# Substitutions in a minibinder against a putative restriction endonuclease domain

The target is a putative restriction endonuclease domain-containing protein from Cytophagales.

Target sequence: MDTVELRYKPLRLDDEFYEFCRENDQLKIERDSEGTLYIISNSGGTTGILNSIINYWLMHWHLARNLGHVFDSSTAFRLPNTSVRSPDASWVSNEKWEYLTDAEQTKFPPVCPDFVIELLSANDDLHTIQKKIQSEWIENGCSLAWLIDPFTETAYVYRPNADVEAVSGFSQLLSGGNVLEGFEFDLSKLKI

Starting minibinder: QLPQYETARELRIAKQALENLFAFQRKKLAEGGDAARIRANLDEAQEMYDSVLRQMRELARRQ

A model of the two together, with the target as the first chain:
Amino acid sequence: MDTVELRYKPLRLDDEFYEFCRENDQLKIERDSEGTLYIISNSGGTTGILNSIINYWLMHWHLARNLGHVFDSSTAFRLPNTSVRSPDASWVSNEKWEYLTDAEQTKFPPVCPDFVIELLSANDDLHTIQKKIQSEWIENGCSLAWLIDPFTETAYVYRPNADVEAVSGFSQLLSGGNVLEGFEFDLSKLKI
Amino acid sequence: QLPQYETARELRIAKQALENLFAFQRKKLAEGGDAARIRANLDEAQEMYDSVLRQMRELARRQ
């Protein structure tokens, strides 16, 4: 599976990259800070079930608070390091979101989410994905990130300036801490 | 080093993406974009496309 790398750098200009993605909307494309393109295949059915559960419980928490916006895997964000990345689930505070113009909100929003969740897929190398979370999310302004590994039933919690916390077993709860106050995700919901 | 793909599916995806990039750049040229920059962009895509075609032939020989 099923990320195809193209080291084709000429779509570094944001408007051209967005236009290319719009014209090719059957493709899910990310761009790294060096301009390399990554073409990402559709998720398998099991991954789709897990992503749906994750997004539902994040949205359920959000609707009781109305302090930001929840995004699913169809949204990509333009990050401060110029990369364009699409997390499996994310939350952007009203503070960050309302700073954007209407035009910015309707394209790839030029903002790093306050919170992201990445779901590990079968073809991912754990170490590579952990480094991506640090360099693409945490270092660009994300305050809390979760990496969920359904294959080993392990979750990893990332915060700025802190060691990664490993949470072993899907009988555990993950906390949104100060970033998503009152959010607790019951990992046993992913035991399908 | 140019990407080396492992499967026929990956190669077909890369090939199609590069064909879409050709169409996009040719459209920008026709719209009056910076011709020198766009021609360089097309040349870069062509190098990658030729590499993808070589890899497809090599994979076919191994099967």

The site spans target strand residues, including V4, L6 and I39, a loop running through Y8, P10 and L11, and a helix that presents F20 alongside the acidic E16, E19 and E23. The 63-residue binder meets it with an N-terminal loop and two helices.

All structures and binding changes here come from a model that predicts complexes and scores their interfaces, not from experiments. Each design makes one substitution in the best design so far, initially the starting minibinder.

## 1. A17→G

Binder A17, in the first helix, rests against target I39. With glycine, predicted binding is weaker. G17 only grazes target L6 and I39, and binder L18 loses contact with target L6. Removing the methyl group probably costs both packing and helix stability, so alanine stays.

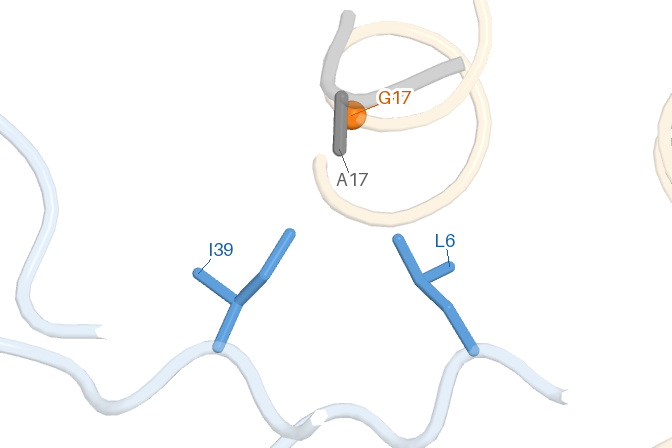
A17→G near target L6 and I39, with the old side chain in gray, the new residue in orange and target residues in blue. Only one of the repeated predictions is pictured each time, with dashes for its possible hydrogen bonds; the description keeps to bonds found in a majority of the models.

## 2. L21→F

One turn along, binder L21 sits among target Y8, L11 and F20. The modelled interface deteriorates sharply with phenylalanine. The ring keeps those neighbors and reaches target P10, but the hydrogen bond from binder Q25 to target Y8 disappears. The extra bulk may crowd this hydrophobic patch: touching more residues need not mean fitting better.

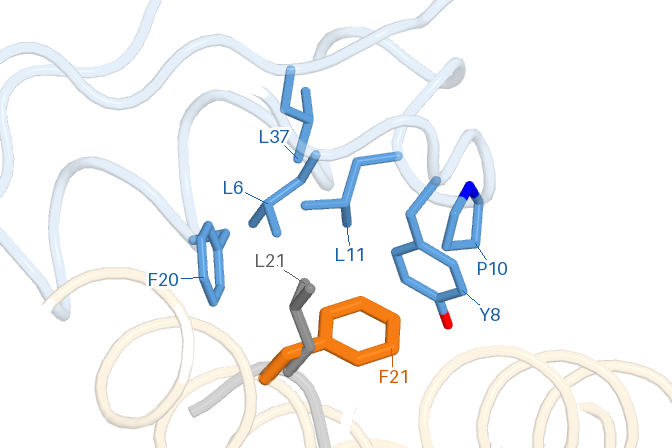
L21→F among target L6, Y8, P10, L11, F20 and L37.

## 3. K28→R

Binder K28, further along the first helix, forms a salt bridge with target E19. Predicted binding is essentially unchanged with arginine. R28 pairs with target E16 instead, while target E19 loses both its bridge to binder K27 and its like-charge encounter with binder E31. These changes plausibly balance out, and lysine is retained.

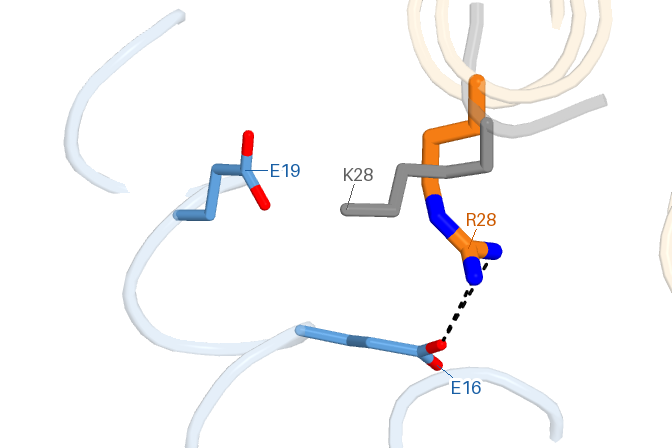
K28→R beside target E16 and E19.

## 4. R9→L

Early in the first helix, binder R9 only brushes target D2 and S41. The leucine design is about level by the score and is not kept. L9 makes no consistent contact, suggesting that it finds no hydrophobic partner here.

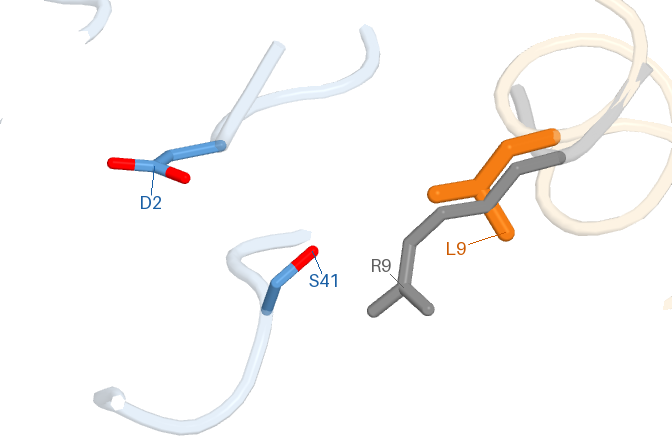
R9→L with target D2 and S41.

## 5. E44→L

In the second helix, binder E44 lies against target Y8 and P10 and hydrogen-bonds to the backbone of target K9. Leucine improves predicted binding. It gives up the hydrogen bond but stays against both rings, which probably suit a nonpolar neighbor better than a carboxylate that is costly to shield from water. This becomes the best design so far.

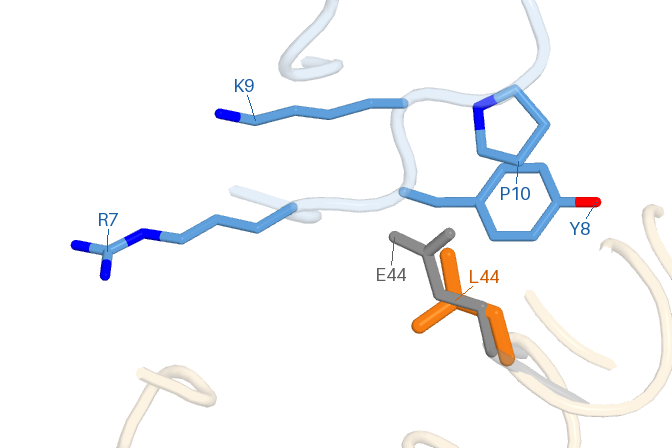
E44→L alongside target R7, Y8, K9 and P10.

## 6. K28→Y

Tyrosine now replaces binder K28, the salt-bridge partner of target E19. The design is inferior by the score. Y28 touches target E16 but cannot form a salt bridge. Since arginine is tolerated, positive charge seems to be what matters beside this acidic helix.

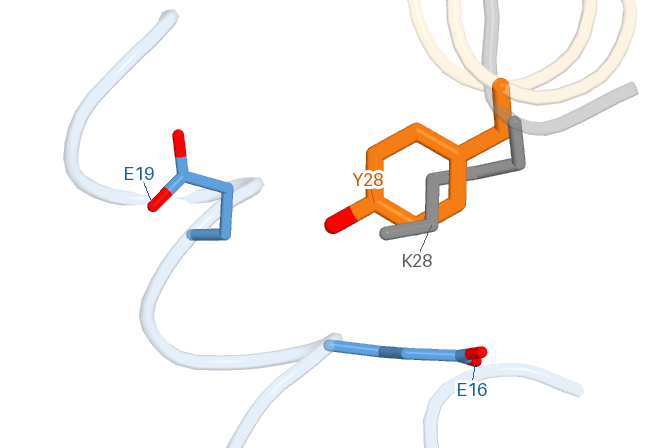
K28→Y beside target E16 and E19.

## 7. F24→M

Binder F24, in the first helix, contacts target L11, E16, E19, F20 and E23. Predicted binding is far weaker with methionine. The model cannot place this binder reliably, so its new contacts are unknown. A broad, rigid ring may supply packing that a slender, flexible chain cannot.

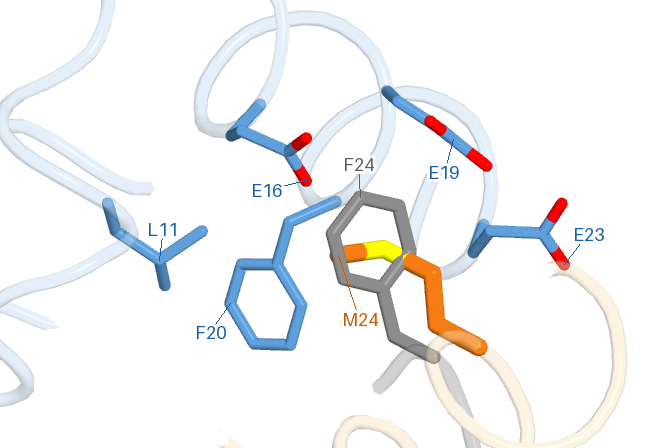
F24→M with target L11, E16, E19, F20 and E23.

## 8. L21→I

Binder L21, against target Y8, L11 and F20, changes to its isomer isoleucine. The modelled interface improves, and I21 is carried forward with L44. It keeps target Y8 and F20 but loses L11, so the contacts alone do not explain the gain. Taken with the phenylalanine result, this suggests a preference for a compact hydrophobic shape.

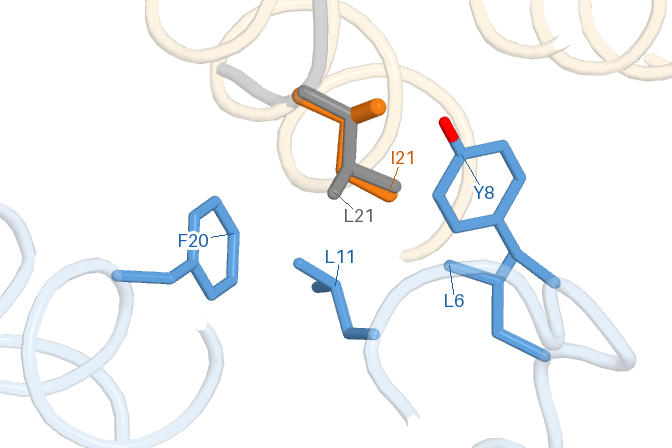
L21→I among target L6, Y8, L11 and F20.

## 9. R9→Q

In the best design so far, binder R9 hydrogen-bonds to target S41. Glutamine leaves predicted binding about the same. Like leucine, it finds no lasting partner, which implies that the hydrogen bond contributes little. Arginine remains.

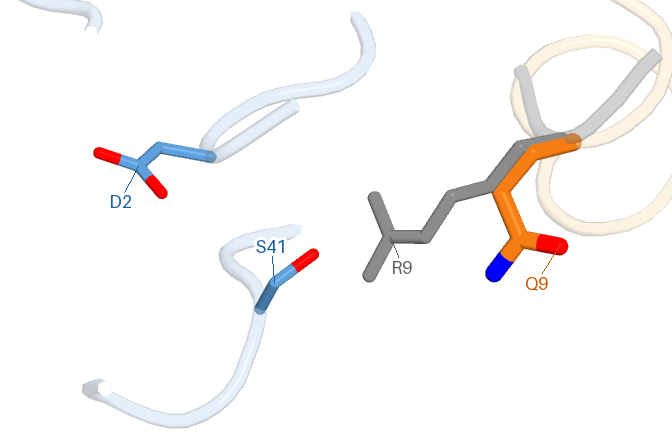
R9→Q with target D2 and S41.

## 10. A17→L

Leucine replaces binder A17, whose methyl group touches target I39. Predicted binding is reduced, even though L17 reaches target L6 and F20 as well as I39, and binder R9 gains a hydrogen bond to the backbone of target M1. The helix may lie too close to the target here to house a larger side chain comfortably.

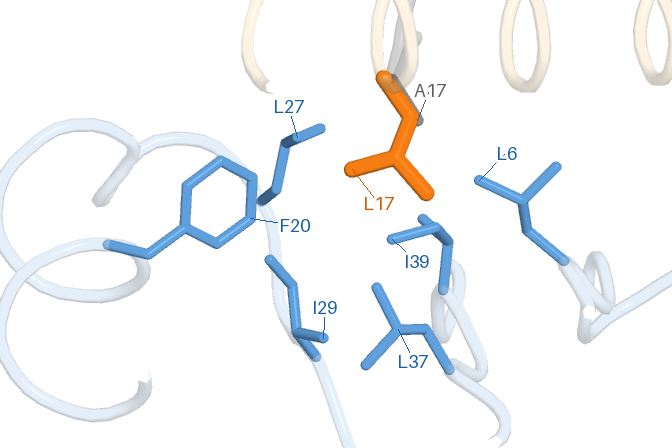
A17→L among target L6, F20, L27, I29, L37 and I39.

## 11. A17→P

The same binder alanine, next to target I39, becomes proline. This design is far inferior by the score, and no dependable binding arrangement emerges. Proline lacks the backbone NH needed for helical hydrogen bonding, so it probably distorts the first helix. Alanine again stays.

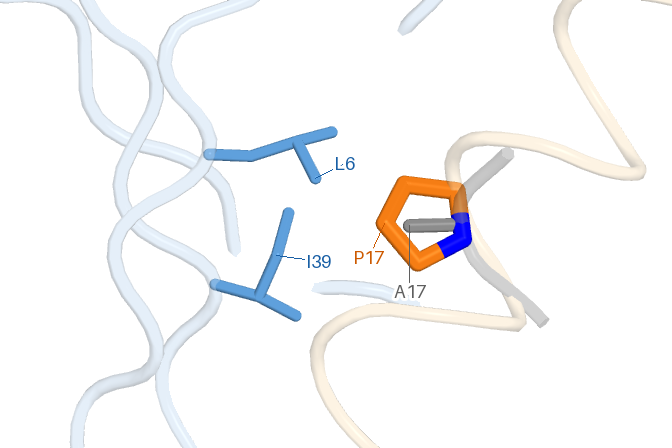
A17→P laid onto the earlier design's pose, near target L6 and I39.

## 12. M48→W

From the second helix, binder M48 stretches along target L6, R7 and Y8. With tryptophan, the modelled interface deteriorates. W48 keeps target L6 and R7 but loses Y8. Binder Q25 also loses its hydrogen bond to target Y8, and binder P3 its contact with target R7. Flexible methionine likely follows this surface better than a bulky indole.

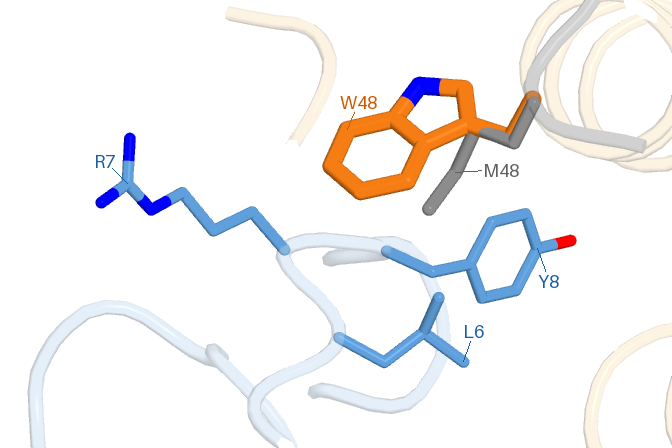
M48→W alongside target L6, R7 and Y8.

## 13. E10→F

Binder E10, in the first helix, leans on target V4. Phenylalanine makes predicted binding weaker. It keeps that contact and adds target D2, so no lost contact accounts for the result. Perhaps a large nonpolar ring is poorly suited to a spot beside a charged residue.

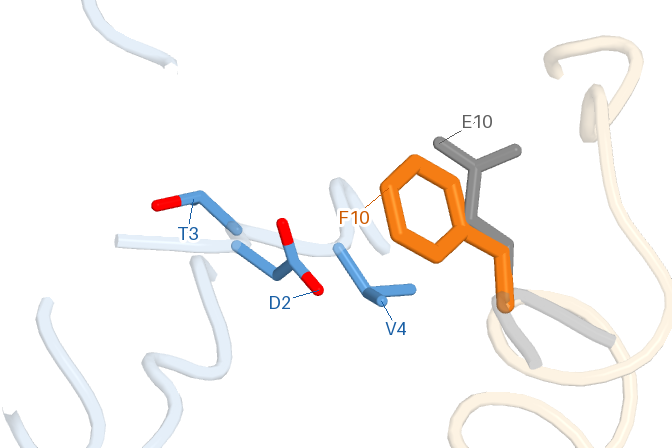
E10→F near target D2, T3 and V4.

## 14. Y5→Q

In the binder's N-terminal loop, Y5 lies against target V4 and hydrogen-bonds to the backbone of target E5. Predicted binding is greatly reduced with glutamine. Q5 holds no stable contact and the binder shifts, separating its P3 from target R7 and its R9 from target S41. Tyrosine appears to anchor this end of the interface.

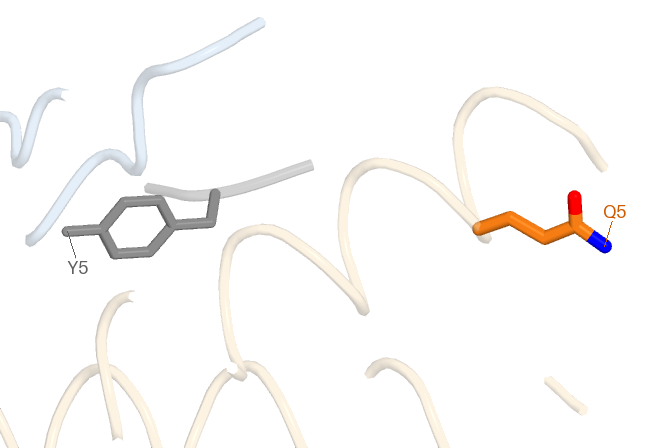
Y5→Q with the old binder laid onto the new pose and no target residue close enough to draw.

## 15. P3→V

Binder P3, in the same loop, touches target R7. The valine design is superior by the score and is kept. V3 contacts both target E5 and R7, while binder K27 loses its salt bridge to target E19. Valine favors an extended backbone, which may help the loop lie along the target strand.

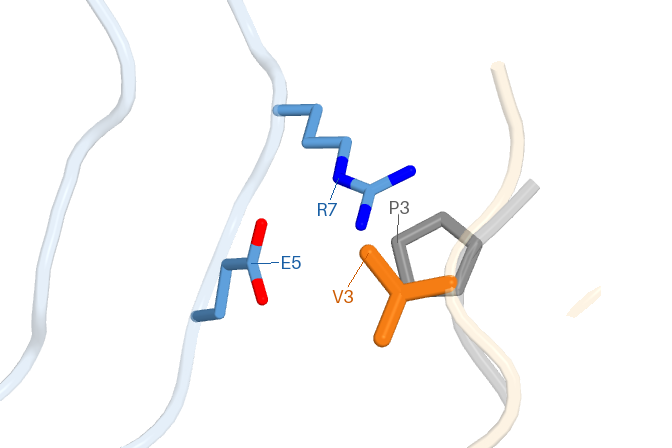
P3→V beside target E5 and R7.

## What this target wants from a binder

The best design overall carries P3→V + L21→I + E44→L, and its predicted binding is much stronger than that of the starting minibinder.

Final sequence: QLVQYETARELRIAKQALENIFAFQRKKLAEGGDAARIRANLDLAQEMYDSVLRQMRELARRQ

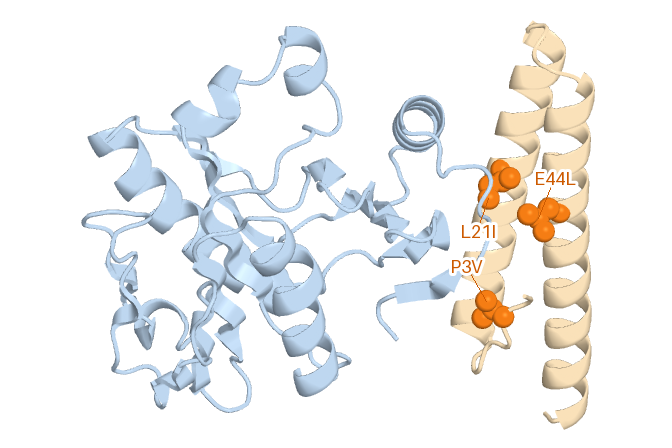
The final complex, with the target in pale blue, the binder in pale orange and the side chains that differ from the start as orange spheres.

The predictions favor aromatic anchors at binder Y5, against target V4 and the E5 backbone, and at binder F24, against target L11 and the helix around F20. Between them, they favor a small, helix-forming alanine at binder position 17 and a compact isoleucine at 21.

Along the target's strand and loop from E5 to P10, the preferred binder residues are nonpolar and nonaromatic: valine at 3, leucine at 44 and methionine at 48. Facing the acidic target helix, binder position 28 does best in the model with a positive charge, from either lysine or arginine. Binder position 9 seems indifferent to the residues tried.

The predictions argue against trading the binder's anchors for flexible chains, putting glycine, leucine or especially proline at 17, and introducing aromatic bulk at 10, 21, 28 or 48.